# Mutating an antibody Fv against ChaB

The target was ChaB, a protein from Cyanobacteriota. The antibody's site on it was a mostly helical surface with adjoining loops.

Target sequence: MAYENIEQLPEDVKSKLPRGAQQIFLAAFNSAASDGLSEGNASQLAWNYVKTQYKQGSEGHWETIPEGGAGRTTTGTMPAS

Starting Fv: VH: EVQLVESGGGLIQPGGSLRLSCAASGLLEDDEWESWVRQAPGKGLEWVSVIYADGLTLYADSVKGRFTISRDNSKNTLYLQMNSLRAEDTAVYYCARFSRRSSSWGQGTLVTVSS VL: DIQMTQSPSSLSASVGDRVTITCQASQDSIRFFNWYQQKPGKAPKLLIYDIDKLQTGVPSRFSGSGSGTDFTFTISSLQPEDIATYYCQQLGPTRLTFGQGTRLEIK

Structure prediction before any mutation:
């Protein structure tokens, strides 16, 4: 049910997602499975978690969303004073 | 900013049913999700349920099997069907739309479950 | 399942004081961690997202920090308008869990 590392992820996940997104998928899937979700629902939730930081590009491969995604420096903090 | 307006709250007897609605001013994006969060009088925030843009739903254990979250995308409206209501379900029910970096909340609708 | 422990449950401080509120999560998957302010009769307002990022329009006296399972919210110099209840939230994969809340009052 749980995956030990990203190498064990399904091939369709590994072929579509960059390594950073594979780590997110792994963590979300294993957490959902630990909480008793079915494999189908755990997979669906893991994809939803990936979508918070990645979007599918024009060639079908996934890439980071420009704002606030993993591996990006945020734009400078807006002064609130 | 998305505007959210709840409706459907009221007074109901234990064991009764009620359906809450939450009308939104903008479409739900793929990186967003909508949730019901409740707050009993004088108490903290309690997450109730979530629906993701792809239709996946999750529930808090306290409501699982009694409450159903759903969405009508053509009306841009979130629903909460509440069955088998109990006194401990008495709360202000907020609908909220979340993304990684934002949240939008309605002003809440009061549900009172009392004999 | 993610459990959140927020401390303290209530706090009384003077204008100008530094205020610190903490949350501890039961699990270490923590990139999605927010802080909210709620005033009586109002919906919650997002102040801090992604652990340490300040929401637009929020004063710079508010800040967040943390890593792993331990998170901290700070008001560097308390103002009278900061009277509110504050909540942490972790957006875990299976739950959108709130802390129990911290009621902040002025002495």
């Amino acid at each position: 049910m749980a995956y030990e590392n990203i190498e064990q992820l399904p091939e369709d996940v590994k072929s579509k997602l960059p390594r950073g997104a594979q780590q997110i998928f792994l963590a979300a899937f294993n957490s959902a499975a630990s909480d008793g979700l079915s494999e189908g629902n755990a997979s669906q939730l893991a994809w939803n978690y990936v979508k918070t930081q990645y979007k599918q590009g024009s060639e079908g491969h996934w890439e980071t969303i420009p704002e606030g995604g993993a591996g990006r420096t945020t734009t400078g903090t807006m002064p609130a004073s | 900013e998305v505007q959210l307006v709840e409706s459907g709250g009221g007074l109901i007897q234990p064991g009764g049913s009620l359906r809450l609605s939450c009308a939104a001013s903008g479409l739900l994006e793929d990186d967003e999700w909508e949730s019901w969060v409740r707050q009993a009088p004088g108490k903290g925030l309690e997450w109730v349920s979530v629906i993701y843009a792809d239709g996946l739903t999750l529930y808090a254990d306290s409501v699982k099997g009694r409450f159903t979250i759903s969405r009508d995308n053509s009306k841009n409206t979130l629903y909460l069907q509440m069955n088998s209501l109990r006194a401990e379900d008495t709360a202000v029910y907020y609908c909220a739309r979340f993304s990684r970096r934002s949240s939008s909340w309605g002003q809440g609708t009061l549900v009172t479950v009392s004999s | 399942d993610i459990q959140m422990t927020q401390s303290p449950s209530s706090l009384s401080a003077s204008v100008g004081d530094r205020v610190t509120i903490t949350c501890q999560a039961s699990q270490d998957s923590i990139r999605f961690f927010n802080w909210y302010q709620q005033k009586p009769g109002k919906a919650p307002k997002l102040l801090i997202y992604d652990i340490d990022k300040l929401q637009t329009g929020v004063p710079s006296r508010f800040s967040g920090s943390g890593s792993g399972t331990d998170f901290t919210f700070t008001i560097s110099s308390l103002q009278p308008e900061d009277i509110a209840t504050y909540y942490c939230q972790q957006l875990g994969p299976t739950r959108l869990t709130f802390g129990q809340g911290t009621r902040l009052e002025i002495k």

All structures and outcomes here were computed, and none was measured. Numbering is sequential along each chain, and residues without a chain label are ChaB's. Each candidate was built from and compared with the reference, the best design so far.

## Isoleucine in place of light-chain Leu54

This CDR-L2 leucine had no steady target contact. The mutation was predicted to be harmless but was not kept. The pose shifted, yet isoleucine also found no partner, which probably explained the tie.

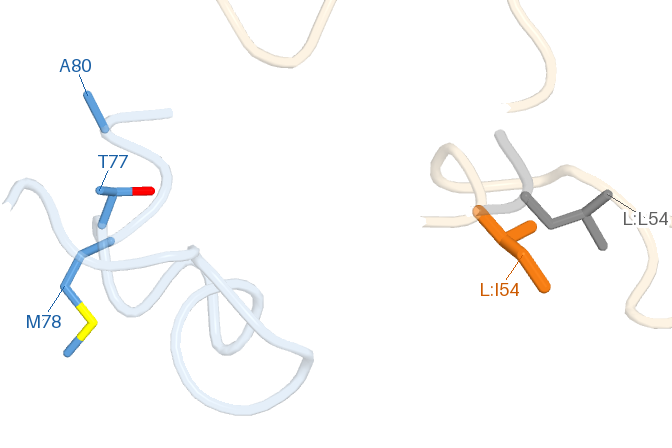
Isoleucine (orange) in place of light-chain Leu54 (gray), with target Thr77, Met78 and Ala80 (blue). Dashes in these pictures mark polar contacts in a single prediction; the text counts only contacts that most of the models share.

## Aspartate in place of light-chain Phe32

The CDR-L1 ring rested against Tyr49 and Gln53. Computed binding was about unchanged, and the reference stayed. Aspartate made no steady contact, but a shifted pose brought heavy-chain Asp31 against Ile65, perhaps compensating.

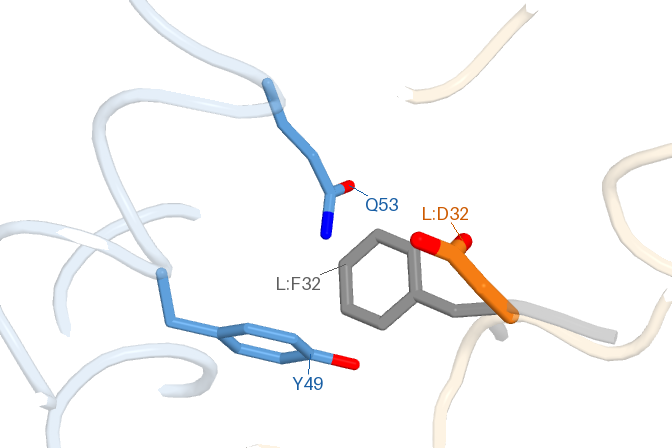
Aspartate in place of light-chain Phe32, with Tyr49 and Gln53, the old binder overlaid on the new pose.

## Isoleucine in place of light-chain Thr94

This CDR-L3 threonine touched Ala32 and hydrogen-bonded to Asp35. The calculation favored the candidate, which became the reference. In a shifted pose, isoleucine lay against Ser31, Ala32 and Asp35, suggesting that extra nonpolar packing outweighed the lost bond.

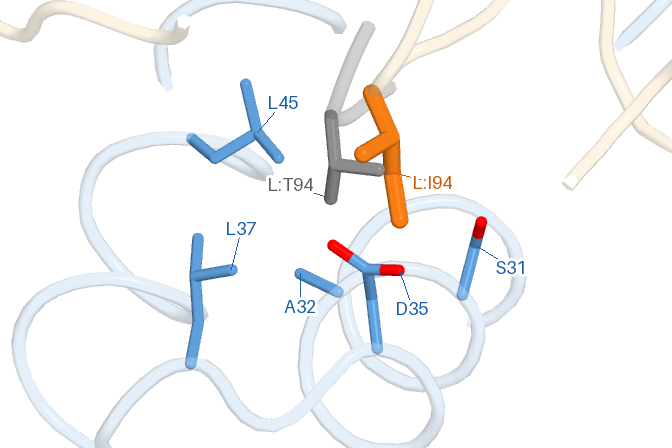
Isoleucine in place of light-chain Thr94, with Ser31, Ala32 and Asp35.

## Lysine in place of heavy-chain Leu56, glutamate in place of light-chain Arg95

The CDR-H2 leucine contacted Asn41, Gln44 and Leu45, while the CDR-L3 arginine formed a salt bridge with Asp35. The pair was strongly disfavored by the calculation, leaving no reliable pose. Glutamate may have repelled Asp35, or lysine may have spoiled nonpolar packing.

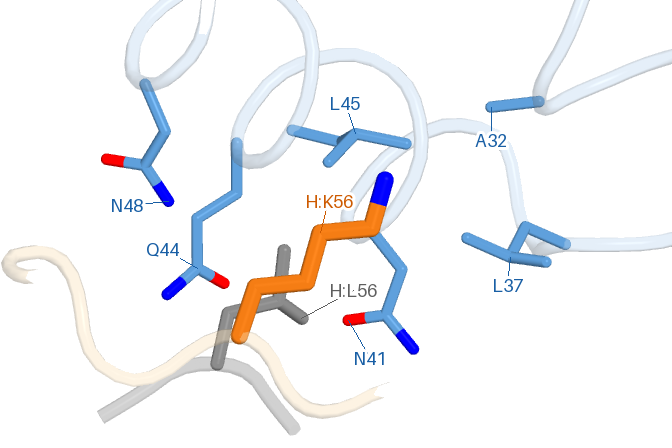
Lysine in place of heavy-chain Leu56, overlaid on the reference pose, with Asn41, Gln44 and Leu45.

## Lysine in place of heavy-chain Tyr52, glutamate in place of light-chain Ile94

The CDR-H2 tyrosine lay against Leu45 and Asn48, and the isoleucine against Ser31, Ala32 and Asp35. Computed binding went down sharply, and the antibody could not be placed confidently. Both mutations put charges at packing positions, so either could have been responsible.

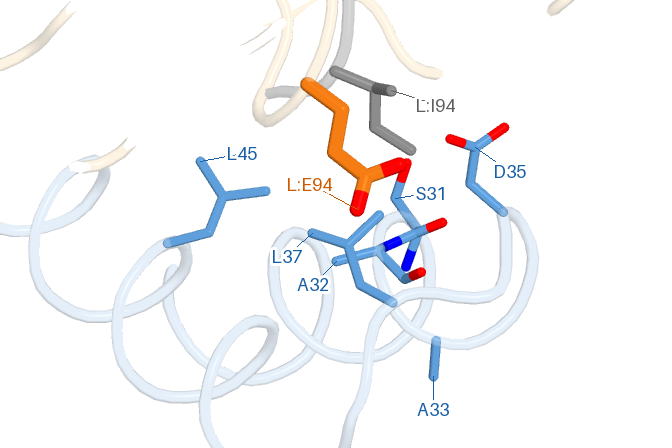
Glutamate in place of light-chain Ile94, overlaid on the reference pose, with Ser31, Ala32 and Asp35.

## Asparagine in place of heavy-chain Asp31, valine in place of light-chain Ile30

The CDR-H1 aspartate grazed Lys51, Thr52 and Ile65, while the CDR-L1 isoleucine contacted Ile24, Ala27 and Tyr49. The modelled interaction got stronger, and both mutations were kept. Asparagine settled against Thr52 and Ile65, and valine retained Ala27 and Tyr49. Removing a charge may have eased packing, though neither mutation was tested alone.

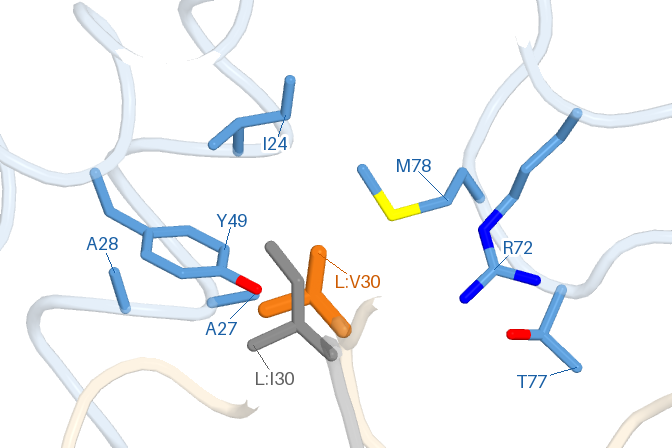
Valine in place of light-chain Ile30, with Ile24, Ala27 and Tyr49.

## Asparagine in place of light-chain Arg95

The arginine paired with Asp35. Replacing it was predicted to be harmful. The shorter, neutral asparagine made no lasting contact, pointing to the lost salt bridge as the cause.

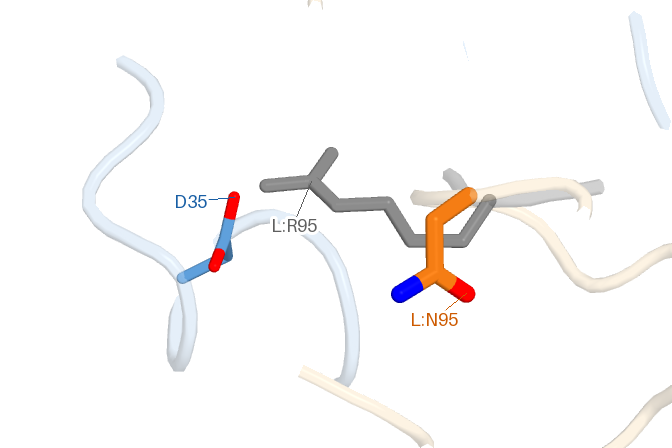
Asparagine in place of light-chain Arg95, with Asp35.

## Arginine in place of heavy-chain Trp33

This CDR-H1 tryptophan leaned on Thr52. Computed binding went up, making this candidate the reference. Arginine packed against Tyr49 as the pose shifted, heavy-chain Arg101 reached Gly68, and heavy-chain Leu58 left Leu37 and Leu45. Arginine often pairs well with aromatic rings, although the repositioning may also have contributed.

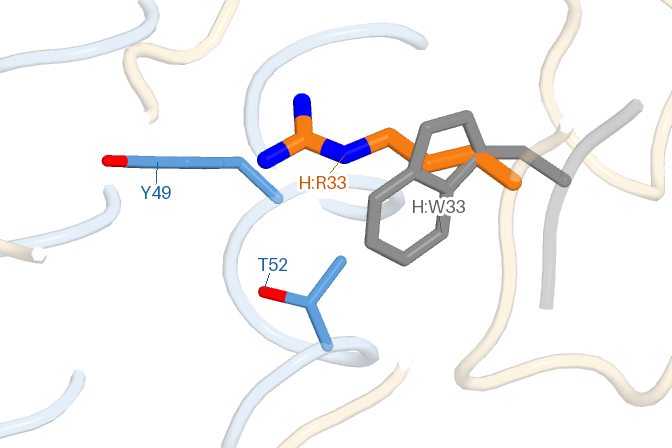
Arginine in place of heavy-chain Trp33, with Tyr49 and Thr52.

## Histidine in place of heavy-chain Asp54, leucine in place of light-chain Gly92

The CDR-H2 aspartate hydrogen-bonded to Gln44 and Asn48, and the CDR-L3 glycine brushed Tyr49. The calculation strongly disfavored the pair, and no dependable pose emerged. Lost hydrogen bonds and crowding by leucine were both plausible causes.

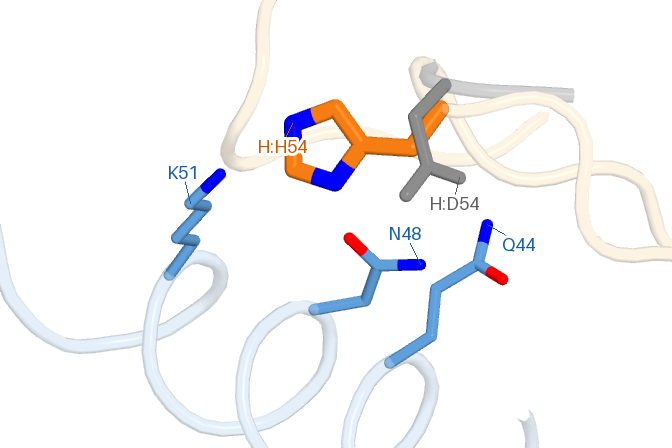
Histidine in place of heavy-chain Asp54, overlaid on the reference pose, with Gln44, Asn48 and Lys51.

## Serine in place of heavy-chain Tyr52

The tyrosine covered Leu45 and Asn48. The modelled interaction got much weaker, with no trustworthy pose. Serine was probably too small to replace the ring's packing against this helix.

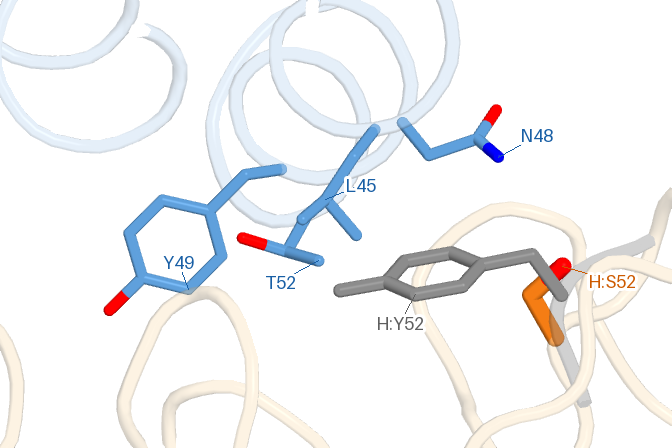
Serine in place of heavy-chain Tyr52, with Leu45 and Asn48.

## Alanine in place of heavy-chain Asp54, tyrosine in place of light-chain Phe32

The aspartate bonded to Gln44 and Asn48, while the phenylalanine now touched Ile24, Tyr49 and Gln53. Computed binding went down. In a shifted pose, tyrosine hydrogen-bonded to Thr52 and Gln53, but alanine only skimmed the aspartate's partners. The new bonds apparently did not repay the losses.

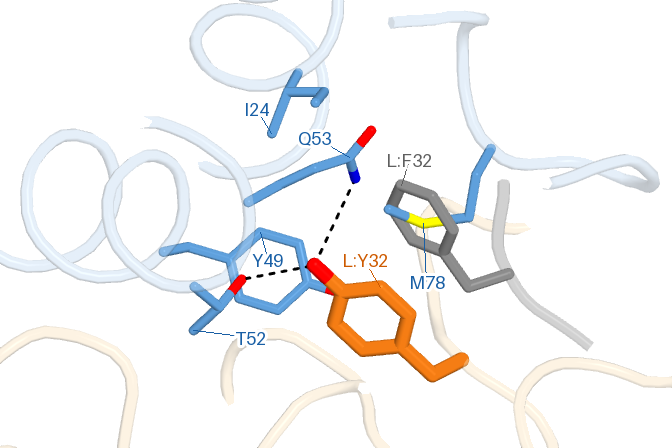
Tyrosine in place of light-chain Phe32, with Tyr49, Thr52 and Gln53.

## Glutamate in place of heavy-chain Asp54, tryptophan in place of light-chain Arg31

The aspartate held Gln44 and Asn48, whereas the CDR-L1 arginine scarcely reached Gln23, Ile24 and Tyr49. The pair was predicted to be very harmful. Glutamate switched to a salt bridge with Lys51, and tryptophan lay against Ala27, Ala28 and Tyr49. These gains may have been outweighed by losing the hydrogen bonds of both the aspartate and heavy-chain Arg100.

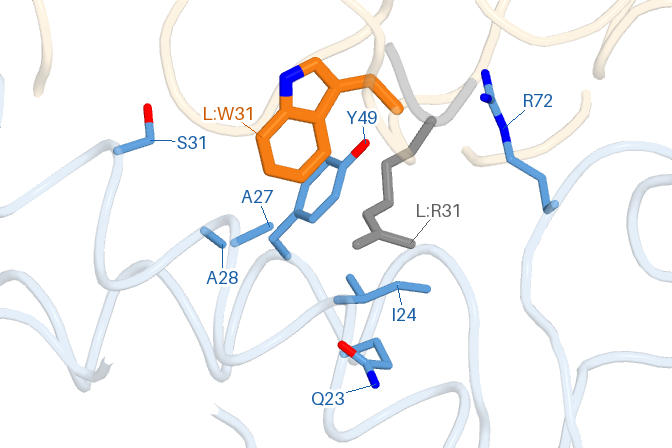
Tryptophan in place of light-chain Arg31, with Ala27, Ala28 and Tyr49.

## Phenylalanine in place of heavy-chain Tyr52

The tyrosine sat on Leu45 and Asn48. Removing its hydroxyl was disfavored by the calculation. Phenylalanine kept both partners, so local contacts did not explain the result. The cost may have been indirect, since heavy-chain Arg100 lost its hydrogen bonds.

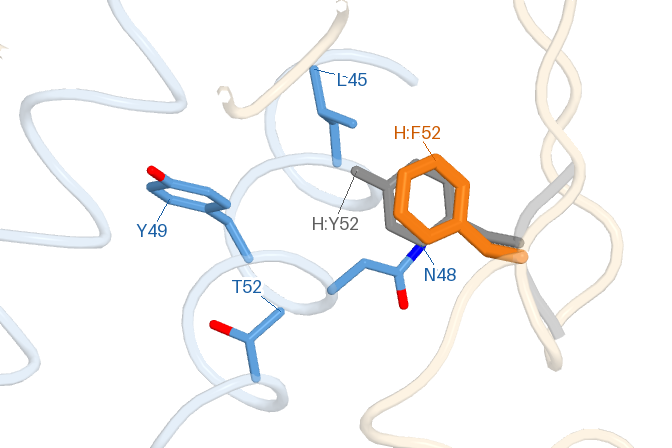
Phenylalanine in place of heavy-chain Tyr52, with Leu45 and Asn48.

## Serine in place of heavy-chain Leu56, tryptophan in place of light-chain Phe32

The leucine contacted Gln44 and Leu45, and the phenylalanine Ile24, Tyr49 and Gln53. The modelled interaction got weaker. The pose moved, serine hydrogen-bonded to Asn48, and tryptophan kept only Gln53. Reduced nonpolar packing at either position could have been the cause.

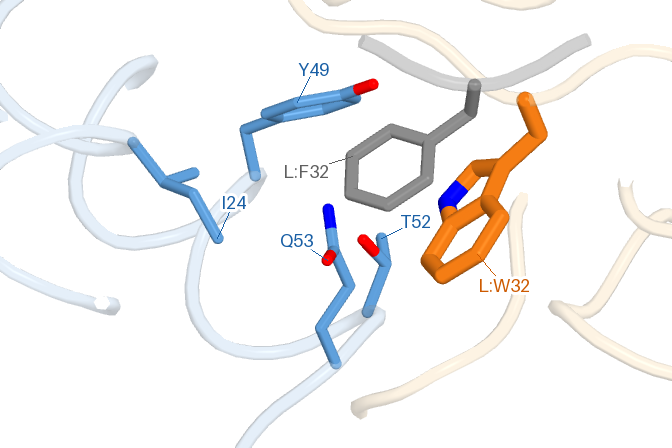
Tryptophan in place of light-chain Phe32, with Ile24, Tyr49 and Gln53.

## Tryptophan in place of heavy-chain Arg100, isoleucine in place of light-chain Leu54

The CDR-H3 arginine hydrogen-bonded to Gln53 and the Ile65 backbone, while the leucine still lacked a partner. Computed binding stayed about level, and neither mutation was kept. In a shifted pose, tryptophan met Glu67 and heavy-chain Arg101 formed a salt bridge with that glutamate, possibly offsetting the lost bonds.

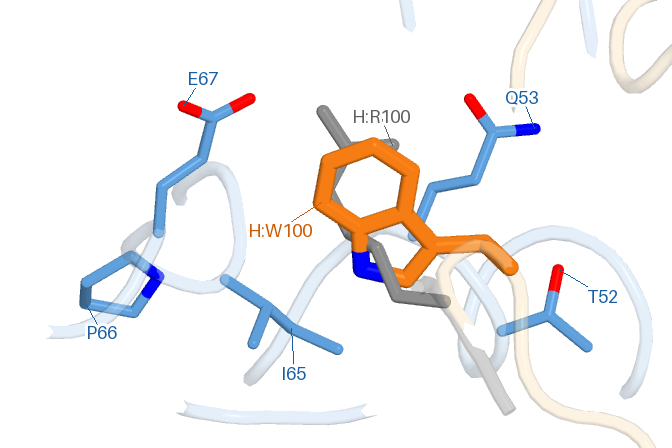
Tryptophan in place of heavy-chain Arg100, with Gln53, Ile65 and Glu67.

## The resulting design

The best design carried asparagine in place of heavy-chain Asp31, arginine in place of heavy-chain Trp33, valine in place of light-chain Ile30 and isoleucine in place of light-chain Thr94. The calculation strongly favored it over the start and modelled its interface confidently.

Final Fv: VH: EVQLVESGGGLIQPGGSLRLSCAASGLLEDNERESWVRQAPGKGLEWVSVIYADGLTLYADSVKGRFTISRDNSKNTLYLQMNSLRAEDTAVYYCARFSRRSSSWGQGTLVTVSS VL: DIQMTQSPSSLSASVGDRVTITCQASQDSVRFFNWYQQKPGKAPKLLIYDIDKLQTGVPSRFSGSGSGTDFTFTISSLQPEDIATYYCQQLGPIRLTFGQGTRLEIK

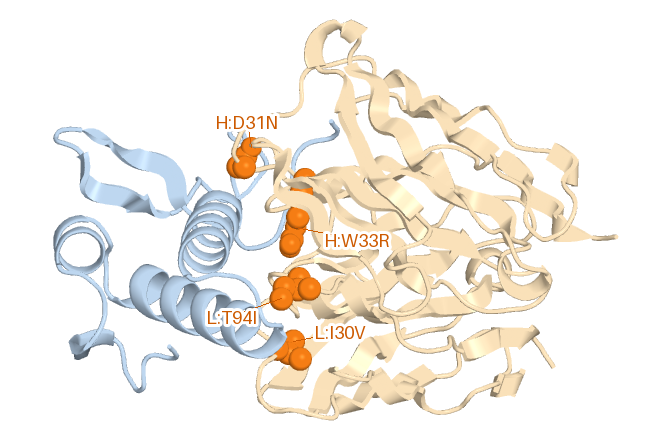
The final complex, with ChaB pale blue, the antibody pale orange and the mutated side chains as orange spheres.

## What ChaB wanted from a binder

Against the helix running through Gln44 and Gln53, the predictions favored heavy-chain Tyr52 with both ring and hydroxyl, and heavy-chain Arg33 beside Tyr49. Around Asp35, they favored nonpolar light-chain Ile94 and positively charged light-chain Arg95. Evidence from paired mutations, which was less certain, supported short, hydrogen-bonding heavy-chain Asp54, nonpolar heavy-chain Leu56, and neutral heavy-chain Asn31 together with compact light-chain Val30.

Light-chain Phe32 and heavy-chain Arg100 each tolerated a replacement despite their contacts. The predictions argued against removing the Asp35 salt bridge, replacing heavy-chain Tyr52, or trading the CDR-H2 contacts with Gln44, Leu45 and Asn48 for new ones elsewhere.